Biochemist: Which surface of the target, a bacterial CHRD domain-containing protein, does this 92-residue minibinder cover?

The target sequence is: MSMDQSHTSEVTLDGAHEVPPTGSAASGSGTIMIAADKSVSGTVNTRGIQGKVAHIHEGALGKNGPVLIPLQKTGDDTWVVPAGAKLTDAQYASYMAGNLYVNVHSATNPAGEIRGQLLP

The starting binder is: RPTEIEYEGVTVRAASAAAIRREVLRHGEVVPLLEFEDDDDRIVEVLFVRDGRSLEAFVERRTPLDDEDDYDQVAAFFTWDERRERFVRERQ

This is the structural model for those sequences.
Amino acid sequence: MSMDQSHTSEVTLDGAHEVPPTGSAASGSGTIMIAADKSVSGTVNTRGIQGKVAHIHEGALGKNGPVLIPLQKTGDDTWVVPAGAKLTDAQYASYMAGNLYVNVHSATNPAGEIRGQLLP
Amino acid sequence: RPTEIEYEGVTVRAASAAAIRREVLRHGEVVPLLEFEDDDDRIVEVLFVRDGRSLEAFVERRTPLDDEDDYDQVAAFFTWDERRERFVRERQ
């Protein structure tokens, strides 16, 4: 064992990363931590969007995929990973491959308005 | 009676609006409830949220594509209509 047992992903969300891309001027930024035991924590902040729901999904860049972790809305522009959130072994492997993303859904873009990949 | 949402050929059922509201309050703003119709080519996800004063449902349907690990995806928000006692699609 020679490596840090946790990973911190700094994420930037924009409309260009959605699939299909949106023309949204909204943005998001956040820090998501995935620990060696696959526990997940973190916060995402948004600007210029009336976000309704936000999620961590499984999906490679340019692809859509299933919800893994619904985020909790703690303010108009603030989202947090809920307590006790944890990845399975398969989902952790997807994270290490860069195949998890965060997005925020809105009434005008129900399939997602802004998105960013979670990179280890 | 169960509350129903029909979206893109899939019927999603939930407990009464009161039961949904109790679960949302117990778990915060998001309570994932997931029910599938008998269609192996579709994945349906339903989340119930409280947006301020209203009870809303988010419904997302994903259909696998031939391209590995990719999906065709549609989604919609529904708002609980207290007078009609049903969820109504938000975009009217």

Structural biologist: Strands of the binder lie across the target's Lys52, Val53, His55 and His105, reaching its loops at Lys63 to Val67 and Ser106 to Ala111. All structures and binding effects here are computed, with none measured.

Biochemist: Take the best design so far as the reference. What consequence does V49F/Q73N have for binding?

Structural biologist: Predicted binding becomes stronger, and both changes stay. Binder Val49 only grazes target Val53, whereas the larger Phe49 rests against it. Binder Asn73 still meets target Asn64 but loses glutamine's hydrogen bond to the Ala111 backbone. Better hydrophobic packing may outweigh that loss, though neither change is isolated.

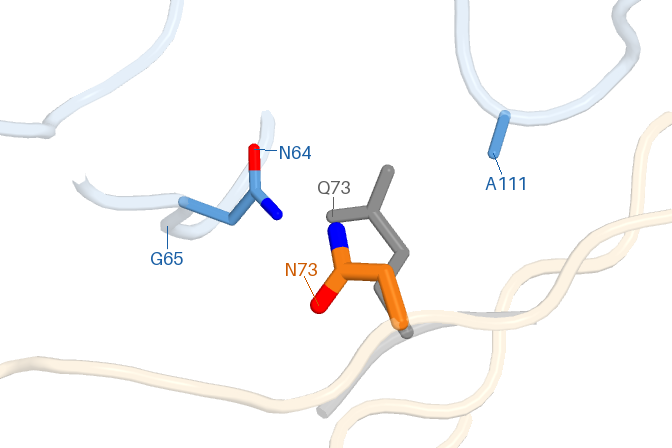
Q73N is shown with the old side chain gray, the new one orange, and target Asn64, Gly65 and Ala111 blue. Dashes in these pictures mark polar contacts in a single prediction; a bond that most other predictions lack is treated as absent in the text.

Biochemist: Rate F77S as positive, negative or null for affinity.

Structural biologist: Strongly negative, by prediction. Binder Phe77 nestles among target Lys52, Val53, His105, Ser106, Ala107 and Pro110. With serine, no reliable bound arrangement emerges, probably because a small polar group cannot fill the ring's place.

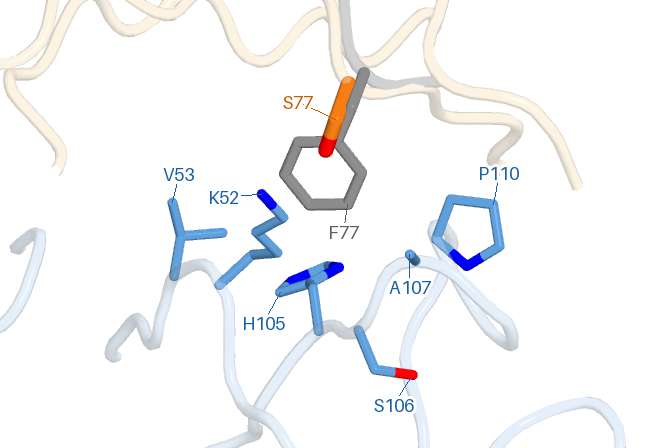
F77S is shown among target Lys52, Val53, His105 and Pro110.

Biochemist: What would you expect F58L/D72T to do to binding strength?

Structural biologist: I expect it to weaken greatly, and the binder's placement becomes uncertain. Binder Phe58 lies against target Val53, His55 and His105, while binder Asp72 has no lasting partner. Losing the aromatic face is the likelier cause, but the changes come together.

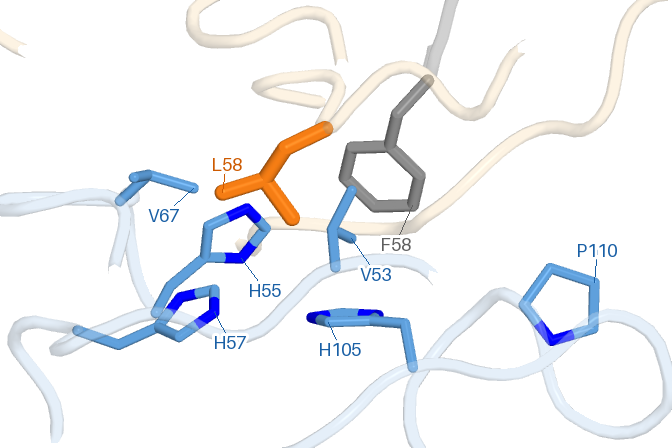
F58L is overlaid on the reference pose near target Val53, His55 and His105.

Biochemist: After E29G/E45Q, does binding go down?

Structural biologist: No, predicted binding goes up, making this the reference. Binder Gln45 keeps glutamate's hydrogen bond to the target's Val67 backbone and adds packing against Pro66 and Val67. Binder position 29 has no steady contact either way, but nearby Gly28 gains a backbone hydrogen bond to target Gln72, and binder Leu33 meets target Val67. Glycine may let the loop settle, or a neutral amide may suit this nonpolar patch.

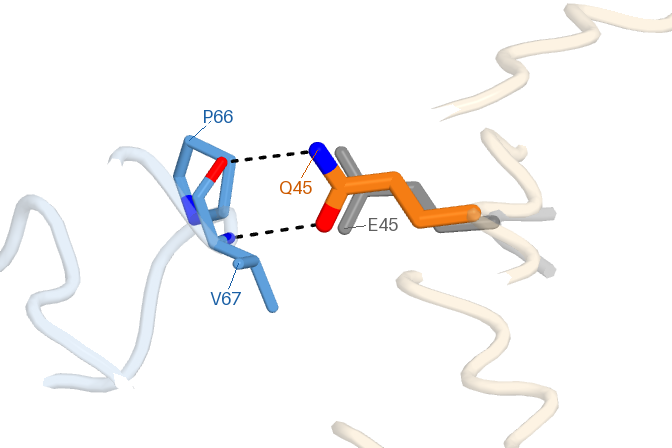
E45Q is shown beside target Pro66 and Val67.

Biochemist: Suppose D70L were present. Would this be a poorer binder?

Structural biologist: Yes, it is predicted to be poorer. Binder Leu70 still touches target Lys63 but lacks aspartate's hydrogen bond to the Asn64 backbone. Binder Asp67 and Glu68 also lose their salt bridge and backbone hydrogen bond, respectively, to that lysine, suggesting that Asp70 organizes this polar loop.

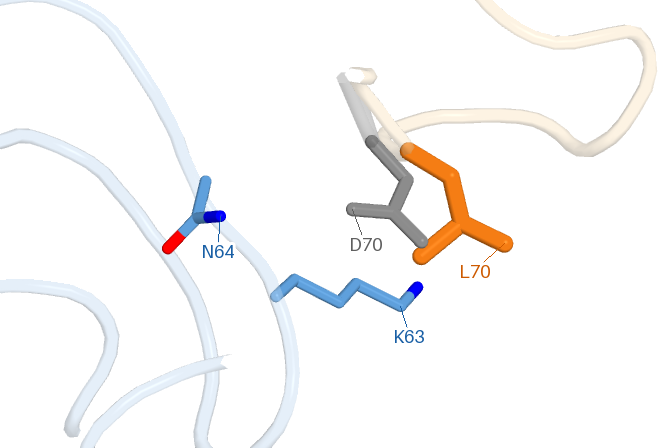
D70L is shown beside target Lys63 and Asn64.

Biochemist: How does R62L alter the interaction?

Structural biologist: The modelled interaction is sharply diminished, so the reference stands. Binder Arg62 lies against target Gly65 and Pro66, and this leucine variant has no dependable placement. The contacts do not explain so large an effect.

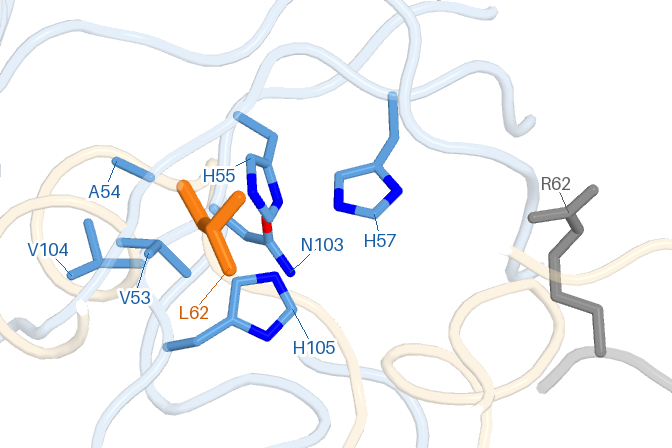
R62L is overlaid on the reference pose, with target Val53, His55, His57 and His105 drawn.

Biochemist: What consequence does E56Y/F77Q have?

Structural biologist: Predicted binding becomes far weaker, with no convincing complex. Tyrosine removes the charge that pairs binder Glu56 with target Lys52, and glutamine puts a polar amide where binder Phe77 sits. Given F77S, losing that ring could be enough.

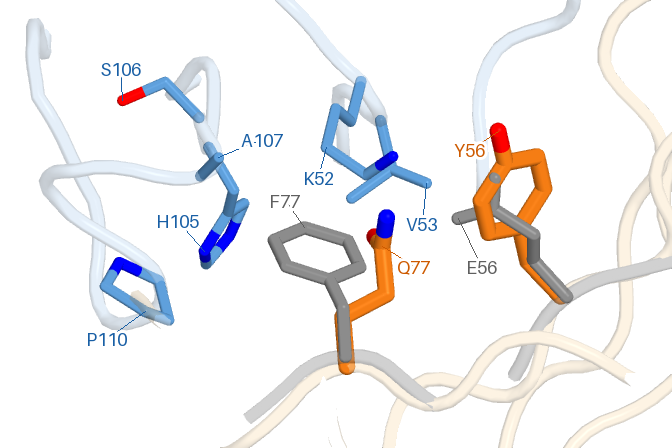
E56Y/F77Q is overlaid on the reference pose near target Lys52, Val53, His105 and Pro110.

Biochemist: Is V31S positive, negative or null for affinity?

Structural biologist: Positive, by prediction, and it joins the reference. In the binder loop, Val31 has no stable contact and Ser31 merely brushes target Pro70. Binder Phe49 gains packing against target Lys52, while binder Gly28 loses its bond to target Gln72. Any benefit seems indirect, perhaps through loop shape.

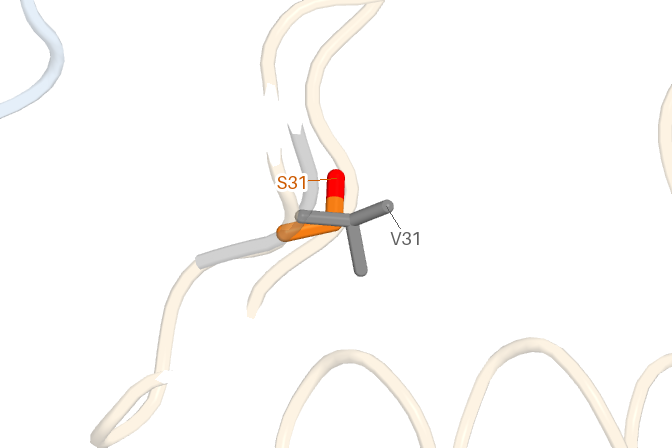
V31S is shown with no target residue close enough to draw.

Biochemist: What would you expect from L33V/E56F, if anything?

Structural biologist: Probably nothing; predicted binding is similar, and neither change is kept. Binder Val33 retains leucine's contact with target Val67 and adds Pro70. Binder Phe56 hardly reaches target Lys52, which loses its salt bridges to binder Glu56 and Asp51. The gain may offset the losses, or both may matter little.

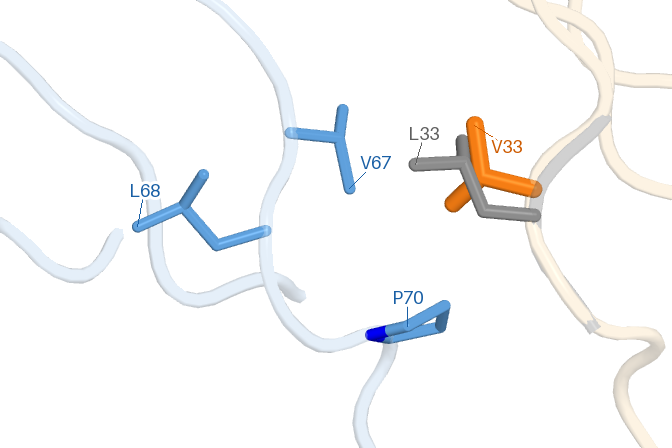
L33V is shown beside target Val67, Leu68 and Pro70.

Biochemist: Does binding go down after L33F/F77K?

Structural biologist: Yes, predicted binding falls steeply, and the binder finds no clear position. Binder Leu33 normally touches target Val67, and the effect of enlarging it cannot be separated here. The stronger suspect is a charged, flexible lysine in the space binder Phe77 fills.

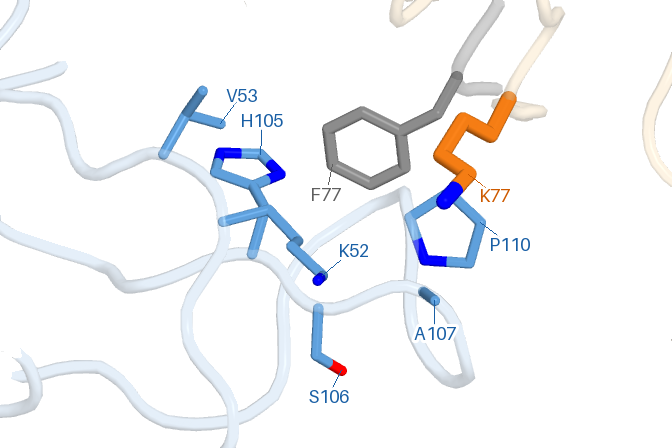
F77K is shown among target Lys52, Val53, His105 and Pro110.

Biochemist: Suppose the variant carried L33M/F77D. Would it bind more poorly?

Structural biologist: Yes, far more poorly in the prediction, again without a trustworthy complex. Methionine keeps binder position 33 hydrophobic, while aspartate at 77 offers charge in place of broad packing. Nearby target Lys52 apparently cannot compensate.

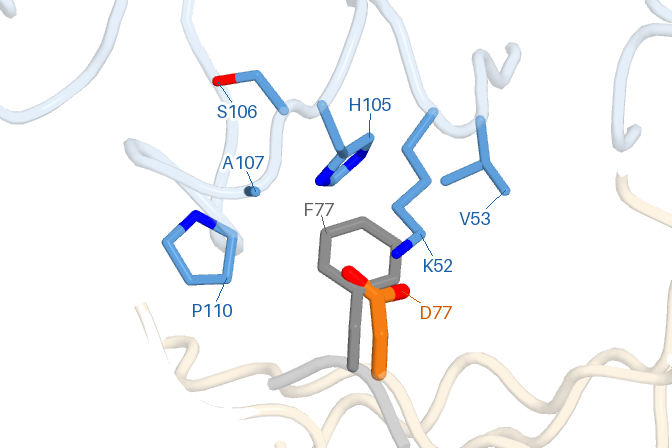
F77D is shown among target Lys52, Val53, His105 and Pro110.

Biochemist: State how Q45F/Q92Y alters the interaction.

Structural biologist: The computed interaction is diminished. Binder Phe45 gives up glutamine's packing against target Pro66 and Val67 and its bond to the Val67 backbone. Binder position 92 trades target Pro110 for Ala107, and binder Leu47 leaves target His55 and Pro70. Losing the Gln45 contacts plausibly hurts, though either change could contribute.

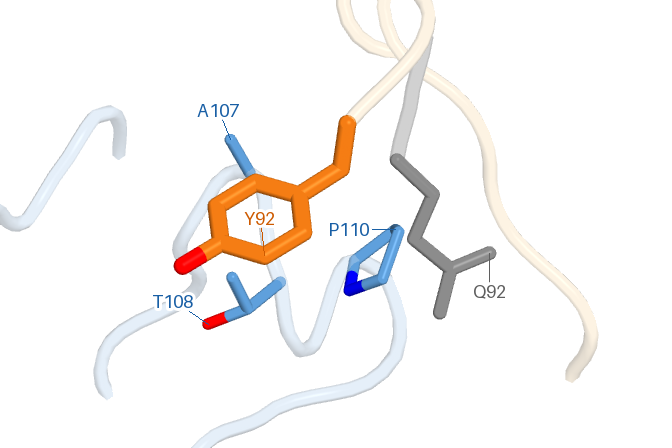
Q92Y is shown beside target Ala107, Thr108 and Pro110.

Biochemist: What consequence does R62L have in the current reference?

Structural biologist: Predicted binding becomes stronger, and the change is kept. Binder Leu62 covers target Gly65 and Pro66 as arginine does, and binder Asn73 gains a hydrogen bond to target Asn64. Leucine may suit this uncharged patch, yet the same change fares far worse without V31S, the only sequence difference. That could reflect context or uncertainty in the prediction.

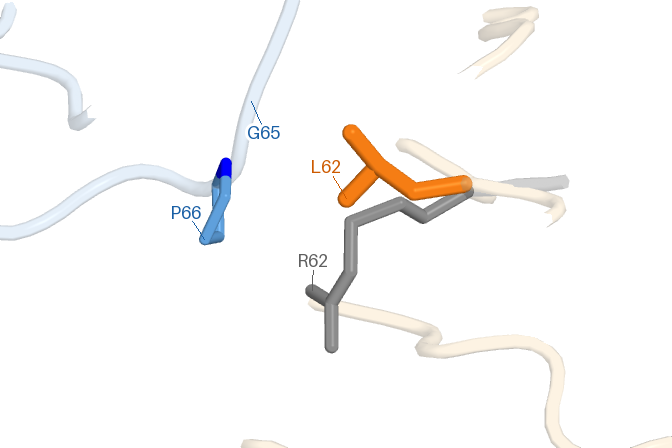
R62L is shown beside target Gly65 and Pro66.

Biochemist: How would you rate L33I for affinity?

Structural biologist: Null, as predicted here, so leucine stays. Binder Ile33 extends the contact from target Val67 to Leu68 and Pro70, but binder Leu47 loses target His55. Extra packing in one place may be paid for in another.

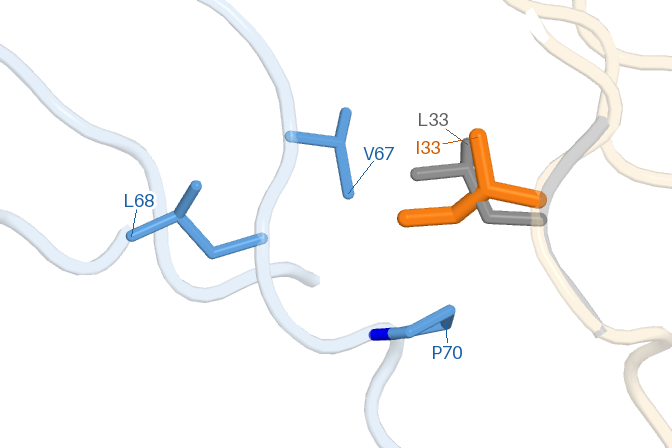
L33I is shown beside target Val67, Leu68 and Pro70.

Biochemist: What should Q45W/D51W do to binding strength?

Structural biologist: It is expected to weaken it. Binder Trp45 touches target Val67 but loses the backbone hydrogen bond and the Pro66 contact. Binder Trp51 leans on target Gly51 and Lys52, replacing aspartate's salt bridge to that lysine. Together, the bulky rings seem poor substitutes for these polar interactions.

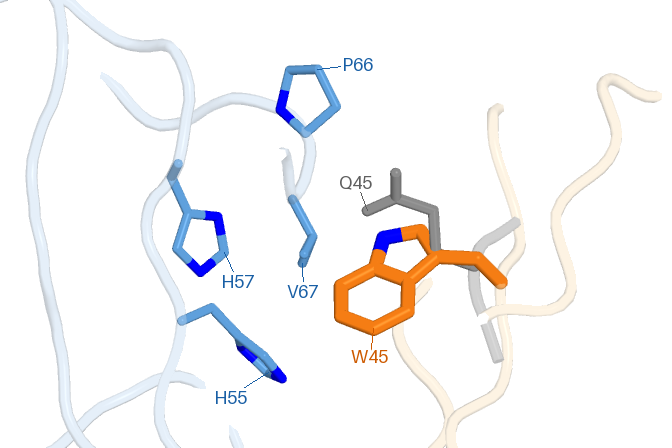
Q45W is shown with target His55, His57, Pro66 and Val67.

Biochemist: After F49A/N73E, does binding go down?

Structural biologist: Yes, predicted binding goes down. Binder Ala49 loses phenylalanine's contacts with target Lys52 and Val53. Binder Glu73 touches target Asn64 and Ala111 but lacks asparagine's hydrogen bond to Asn64. Either loss could matter, and a new bond from binder Glu60 to the target's Val67 backbone does not rescue the variant.

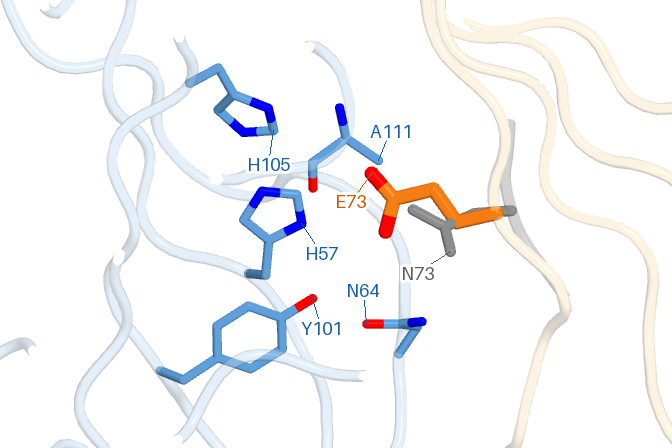
N73E is shown with target His57, Asn64, His105 and Ala111.

Biochemist: Which design is best overall?

Structural biologist: The one carrying E29G/V31S/E45Q/V49F/R62L/Q73N, which is predicted to bind far better than the start and has a confidently modelled interface.

Its sequence is: RPTEIEYEGVTVRAASAAAIRREVLRHGGVSPLLEFEDDDDRIVQVLFFRDGRSLEAFVERLTPLDDEDDYDNVAAFFTWDERRERFVRERQ

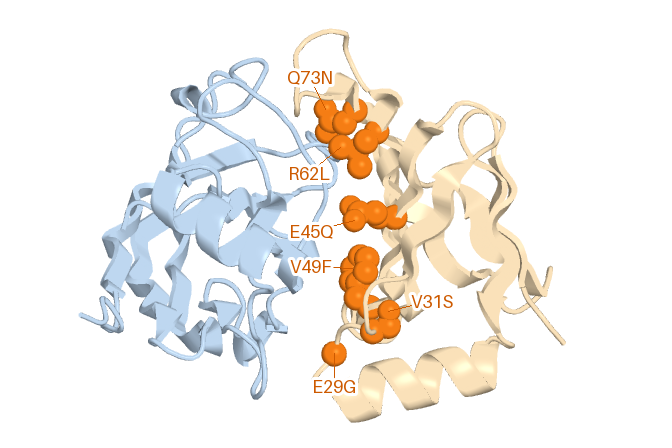
The final complex shows the target pale blue, the binder pale orange, and side chains that differ from the start as orange spheres.

Biochemist: What does this target want from a binder?

Structural biologist: The predictions favor an aromatic center. Binder Phe77, set among target Val53, His105 and Pro110, has the clearest support. Binder Phe58 and Phe49 extend that cover over target Val53, though their evidence comes from paired changes.

Around it, they favor hydrogen bonds to the target loop, from binder Gln45 to the Val67 backbone and from binder Asp70 and Asn73 to Asn64. Binder Leu62 suits target Gly65 and Pro66, but is favored only alongside binder Ser31. Binder position 33 accepts leucine or isoleucine. Acidic binder residues surround target Lys52, although one variant loses some of those salt bridges at no net predicted cost.

The predictions argue against small, polar or charged replacements for binder Phe77, and against leucine at 70. With less certainty, they also disfavor shrinking the binder's rings at 49 and 58 or placing bulky aromatics at 45.